The target was a C1q domain-containing protein from Eupercaria.

Target sequence: CLTDQASCGCCLMQQQMHRMKKFFNTSLSQLEEELTKTRNVLNNVRSRSAFSVALTSENSFKCFGPFRDDKLITYTHVFINLGNGYDARTGIFTAPRSGVYSLALTVYSDAGSPGNTLAACAGLQVNSRVVAGPSEKNMQDQEDSATIVLAYHLKAGDQVTVNLPIGCFLCDDNSHYNTFSGFLLY

Starting nanobody, numbered sequentially along its chain: QWQLVESGGGLVQAGGSLRLSCTASGFTFSAALLGWYRQTAGNEREWVAFINNDGDTAYADSVKGRFTISRDNAKNTVYLQMNSLKPEDTAVYYCATWTREDGRIRSYWGQGTPVTVSS

All structures and binding outcomes described here were computed by a model, and none was measured.

The first design, G103L+R104K, ranked level with the starting nanobody, which remained the template for further substitutions. In the binder's CDR3, residue 103 hydrogen-bonded to target Tyr177 through its backbone, which leucine could do as well as glycine. Arg104 had formed a salt bridge with target Glu143, whereas Lys104 only grazed target Tyr108 and Tyr177, so that bridge appeared dispensable.

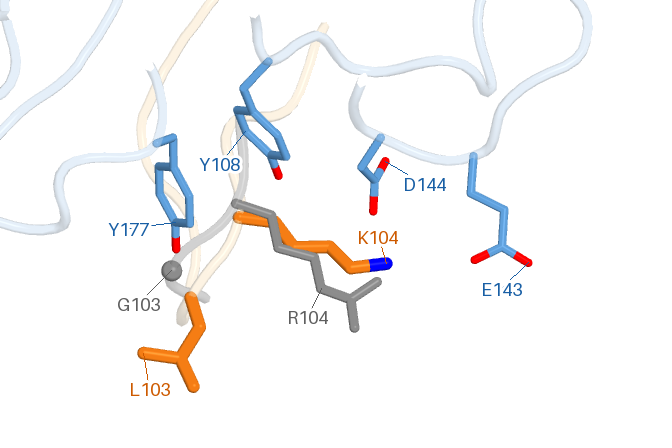
G103L+R104K is shown with target Tyr108, Glu143 and Tyr177, with old side chains in gray, new ones in orange and target residues in blue. These views use one predicted model apiece and draw its polar contacts as dashes; the description keeps to bonds found in a majority of the models.

L33M, in CDR1, also left the ranking essentially unchanged. Leucine and methionine both lay against target Cys63, Pro66 and Phe169, a nonpolar patch that seemed to accept either medium-sized hydrophobic side chain.

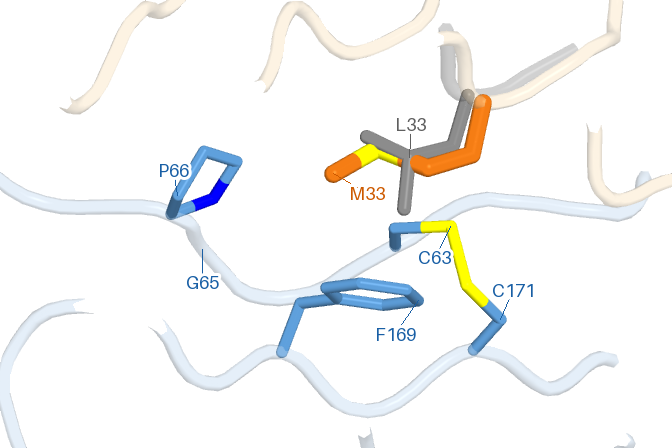
L33M is shown with target Cys63, Pro66 and Phe169.

With R100F, in CDR3, the design came out about even with the template and was not carried forward. Arg100 had rested on target Phe61, formed a salt bridge with Asp173 and hydrogen-bonded to Ser175. A phenyl ring can supply neither polar interaction, but its placement was uncertain, so the contacts did not explain why it was tolerated.

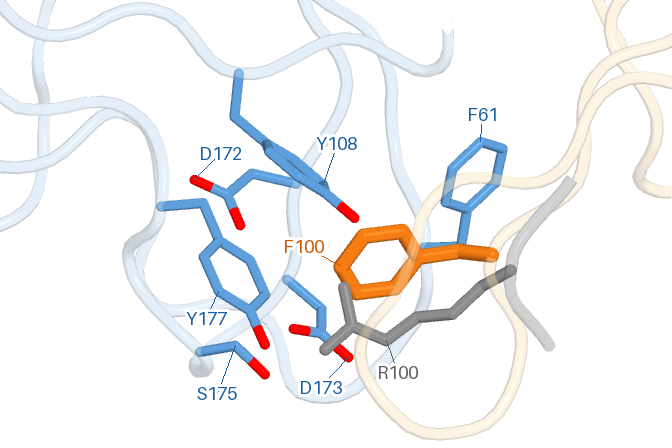
R100F is shown with target Phe61, Asp173 and Ser175.

L33M+R100K ranked higher and became the template. Met33 occupied the same nonpolar patch as leucine, and Lys100, still positively charged, reproduced arginine's interactions with target Phe61, Asp173 and Ser175. Elsewhere, binder Ala58 lost contact with target Phe67, and binder Ser107 lost its hydrogen bond to the backbone of target Ala111. Since L33M alone had been neutral, the gain probably came from the lysine or from the pairing, although the contacts offered no clear reason for it.

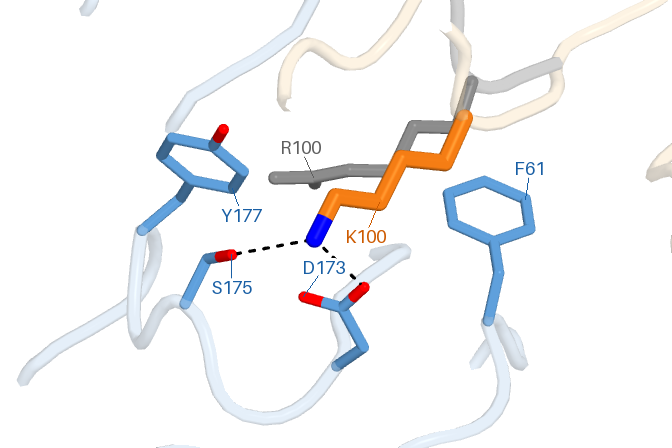
R100K is shown with target Phe61, Asp173 and Ser175.

The CDR2 pair F50Y+T57W came out far ahead in the prediction and was adopted in turn. Tyr50 kept phenylalanine's packing against target Pro66, Gly167 and Phe169, though not against Ala119. Thr57 had only skirted the target loop from Pro66 to Arg68, whereas Trp57 lay against Arg68. A broad indole ring is a good partner for an arginine side chain, which offered a plausible explanation, but this design did not separate the two substitutions.

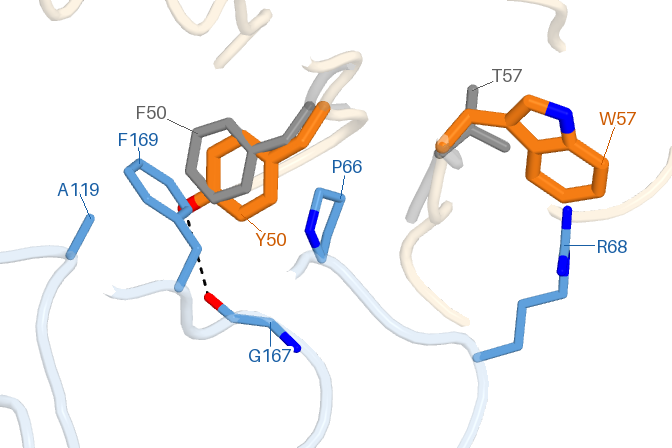
F50Y+T57W is shown with target Pro66, Arg68, Gly167 and Phe169.

W57V+R106N was expected to be a much weaker binder than the new template. The short, branched Val57 made only glancing contact with target Pro66, Phe67 and Arg68, giving up tryptophan's packing on the arginine. In CDR3, residue 106 scarcely reached target Asp110 as either arginine or asparagine. The loss at position 57 was therefore the likelier cause, though it was not isolated.

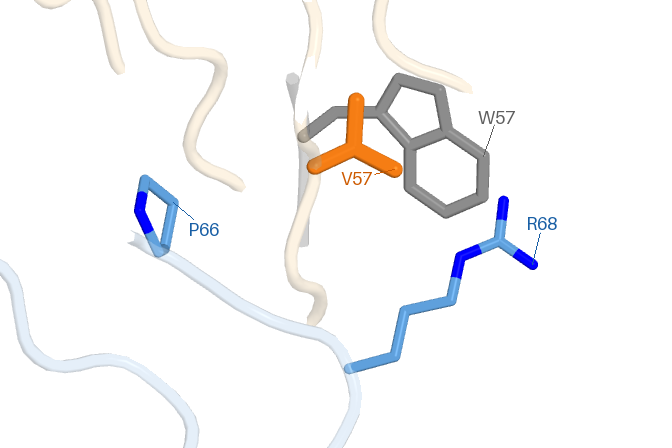
W57V is shown with target Pro66 and Arg68.

M33Y+N53W ranked far lower than the template. Met33 had fitted against target Cys63, Pro66 and Phe169, while Asn53, in CDR2, had just brushed target Phe61 and Lys62. Neither new ring could be placed reliably. Crowding by the larger side chains was possible, but could not be assigned to either position.

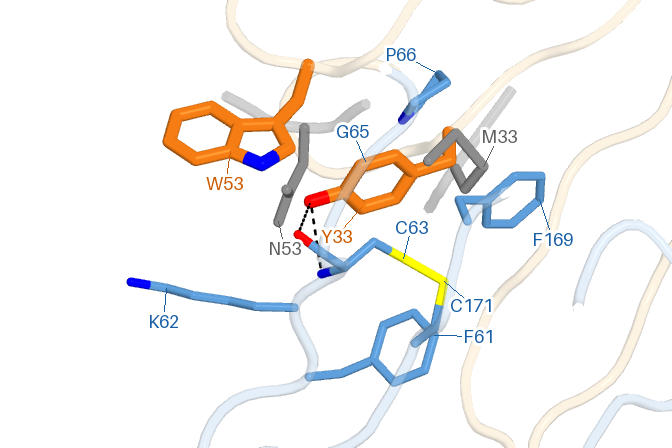
M33Y+N53W is shown with target Phe61, Lys62, Cys63, Pro66 and Phe169.

The reversion M33L made no appreciable difference to the ranking, and the template kept methionine. Leucine retained target Cys63 and Phe169 and exchanged contact with Pro66 for contact with Cys171. The two side chains again seemed interchangeable, which strengthened the case for Lys100 as the source of the earlier gain.

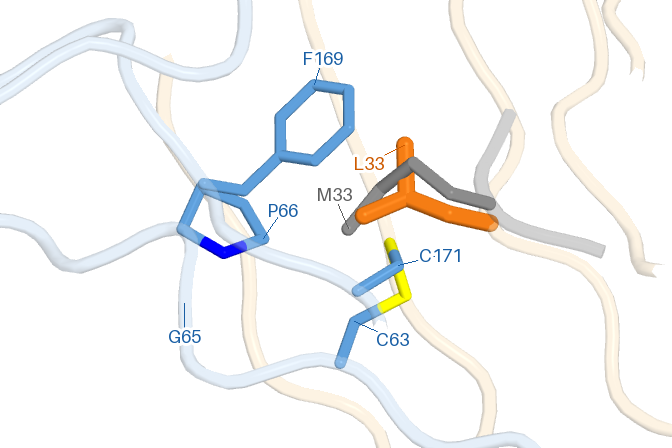
M33L is shown with target Cys63, Pro66, Phe169 and Cys171.

W57P fell far behind in the prediction. Proline gave up the packing on target Arg68 and found no lasting contact in its place. Nearby, binder Asn52 lost both its hydrogen bond to the backbone of target Gly65 and its contact with Pro66. Proline restricts the backbone and lacks an amide hydrogen, so it may have distorted CDR2 as well as removing a useful side chain.

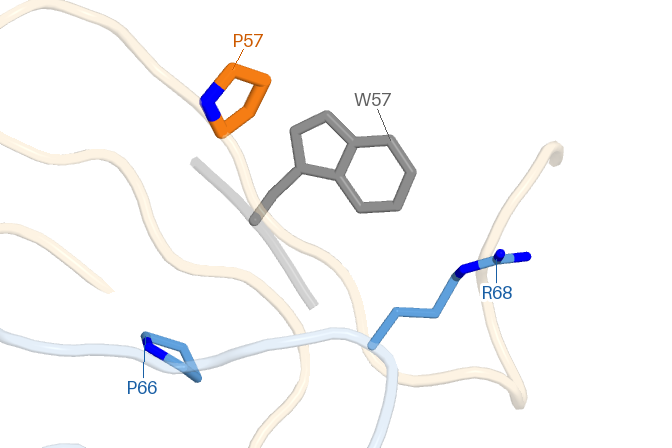
W57P is shown with target Pro66 and Arg68.

The R104Y design ranked alongside the template and did not replace it. In this template, Arg104 lay at the fringe of target Tyr108 and Tyr177, and the new tyrosine only grazed Tyr177. As with lysine earlier, the side chain at this CDR3 position seemed to matter little.

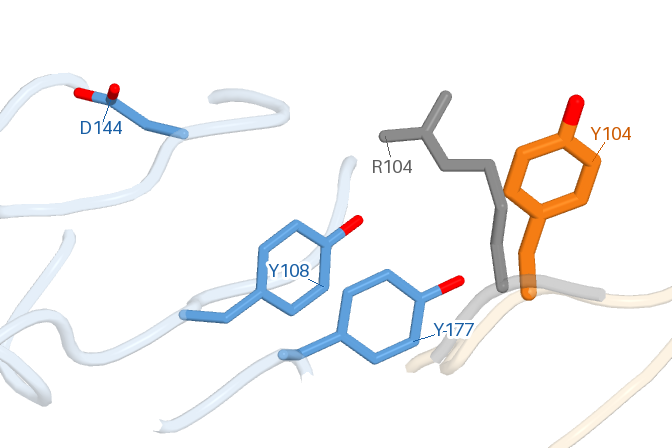
R104Y is shown with target Tyr108, Asp144 and Tyr177.

Restoring two starting residues with M33L+W57T put the design far behind in the prediction. Leu33 still met target Cys63 and Phe169, though not Pro66, but Thr57 hardly engaged the loop carrying target Arg68. New hydrogen bonds from binder Trp98 and Ser107 to target Asp110 did not compensate. Because M33L alone had been neutral, the result pointed to the loss of Trp57, which the retained Tyr50 could not offset.

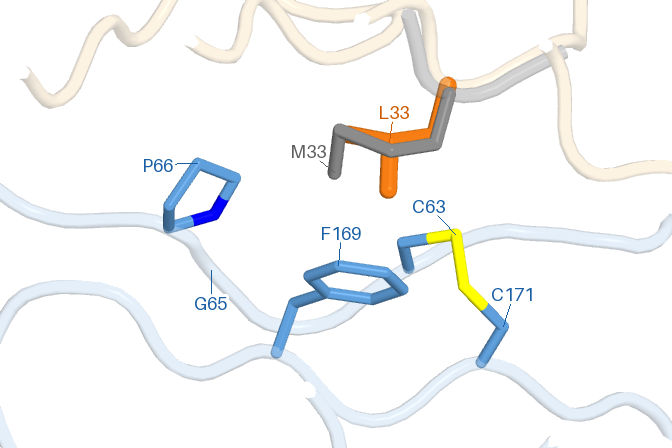
M33L is shown with target Cys63, Pro66 and Phe169.

For Y50Q+W98F, much weaker binding was predicted. Tyr50 had covered target Pro66, Gly167 and Phe169, and Trp98, in CDR3, had also leaned on Phe169. The positions of both replacements were uncertain. Reduced aromatic surface around target Phe169 was a reasonable interpretation, although the share of each substitution remained unknown.

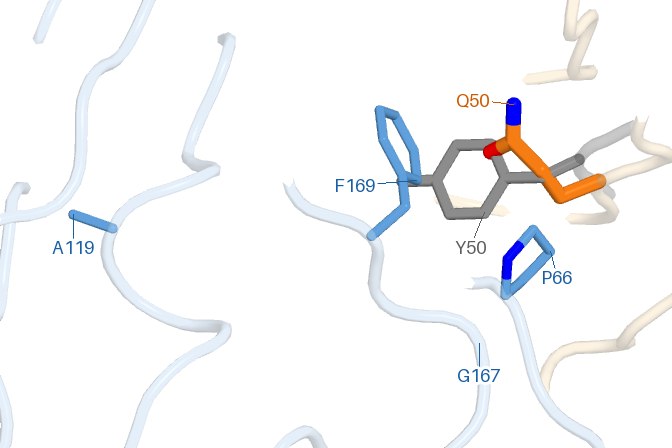
Y50Q is shown with target Pro66, Gly167 and Phe169.

N52R+G103S ranked far below the template. In CDR2, Arg52 kept asparagine's hydrogen bond to the backbone of target Gly65 and extended its packing from Pro66 to Gly65 and Phe67. Ser103 preserved the backbone hydrogen bond to target Tyr177. Binder Asp56 even gained a salt bridge with target Arg68, while binder Glu44 and Arg104 met target Gly115 and Glu143, respectively. These contacts did not explain the fall, and showed that a more extensive interface need not rank higher.

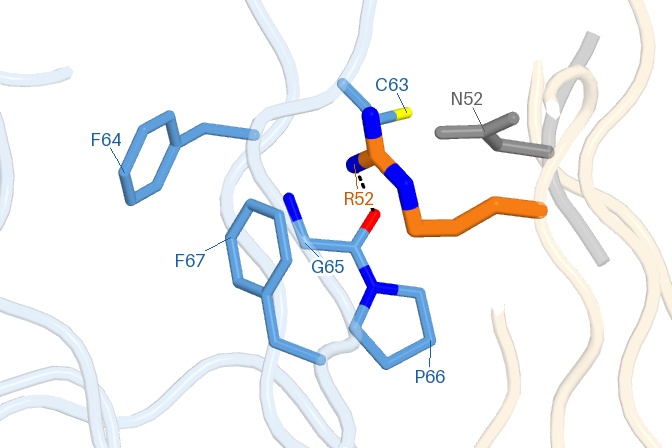
N52R is shown with target Gly65, Pro66 and Phe67.

Y50V+T99M came out behind in the prediction. Val50 reached target Pro66 but lost tyrosine's contacts with Gly167 and Phe169, while residue 99, in CDR3, remained at the margin of target Phe61. Valine was probably too small to span the surface that an aromatic ring had covered, although an effect of Met99 could not be excluded.

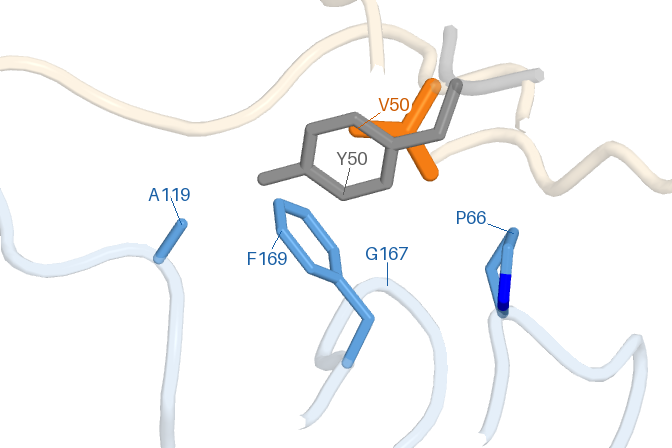
Y50V is shown with target Pro66, Gly167 and Phe169.

The single substitution N52D was expected to give a far weaker binder. Asn52 had hydrogen-bonded to the backbone of target Gly65 and rested against Pro66, and no dependable placement emerged for aspartate. The two are similar in size, but aspartate is charged and its side chain cannot donate a hydrogen bond. Together with the Arg52 design, this suggested a preference for a compact, neutral donor.

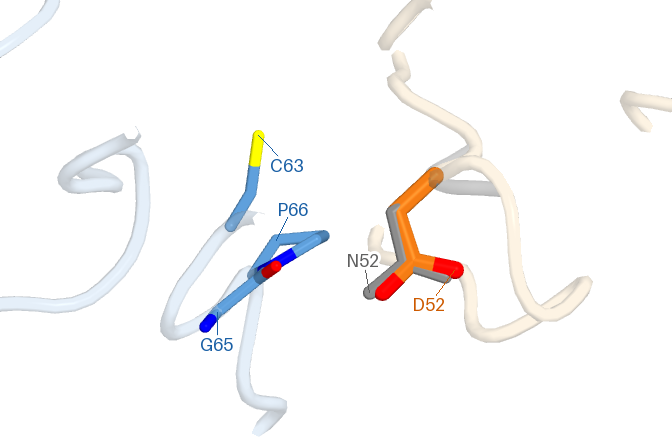
N52D, laid onto the earlier design's pose, is shown with target Cys63, Gly65 and Pro66.

W57D ranked higher and became the template. Where tryptophan had packed against target Arg68, Asp57 formed a salt bridge with it and added a hydrogen bond through its own backbone. Position 57 thus appeared to depend on engaging the arginine more than on bulk. Threonine, valine and proline had largely failed to engage it, tryptophan had done so by packing, and aspartate offered a complementary charge.

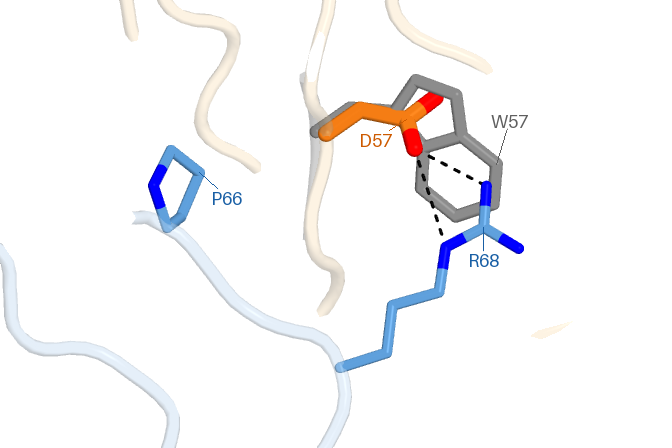
W57D is shown with target Pro66 and Arg68.

This design was the best of the series. It differed from the starting nanobody by L33M+F50Y+T57D+R100K, ranked far above it and had a confidently predicted interface.

Final sequence: QWQLVESGGGLVQAGGSLRLSCTASGFTFSAAMLGWYRQTAGNEREWVAYINNDGDDAYADSVKGRFTISRDNAKNTVYLQMNSLKPEDTAVYYCATWTKEDGRIRSYWGQGTPVTVSS

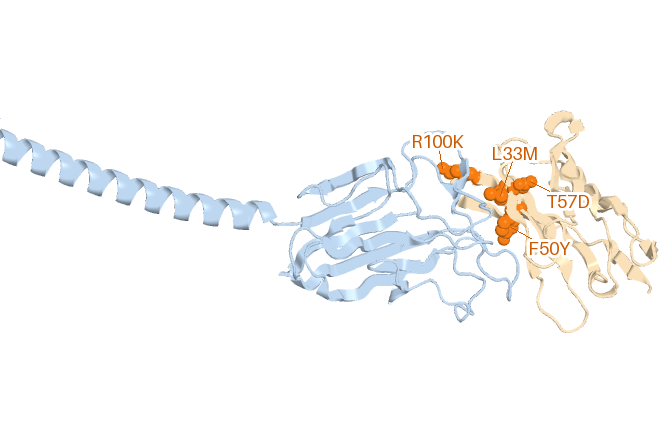
The final complex is shown with the target in pale blue, the binder in pale orange and the side chains that differ from the start as orange spheres.

Overall, the predictions favored a binder whose CDR2 was matched to the target loop from Gly65 to Arg68. Binder position 57 did best with aspartate facing target Arg68, followed by tryptophan, and position 52 with asparagine bonded to the backbone of target Gly65. The nonpolar surface around target Pro66 and Phe169 was best served by methionine or leucine at binder position 33, an aromatic ring at 50 and tryptophan at 98, although the evidence for the last two came from paired substitutions. In the final complex, Tyr50 also hydrogen-bonded to the backbone of target Gly167, but its advantage over phenylalanine was never isolated.

In CDR3, the predictions favored lysine at position 100, beside target Phe61, Asp173 and Ser175, and tolerated leucine at 103 and lysine or tyrosine at 104. Other contacts were never tested by substitution: framework Trp47 with target Ile166 and Gly167, binder Ala58 with target Pro66 to Arg68, binder Ile105 with target Phe61, Tyr108 and Cys171, and binder Ser107 with target Asp110 and Gly112. The binder features to avoid, as judged by the lower-ranked designs, were proline or a short branched residue at 57, a charged residue at 52, a smaller nonaromatic residue at 50, and large rings introduced together at 33 and 53.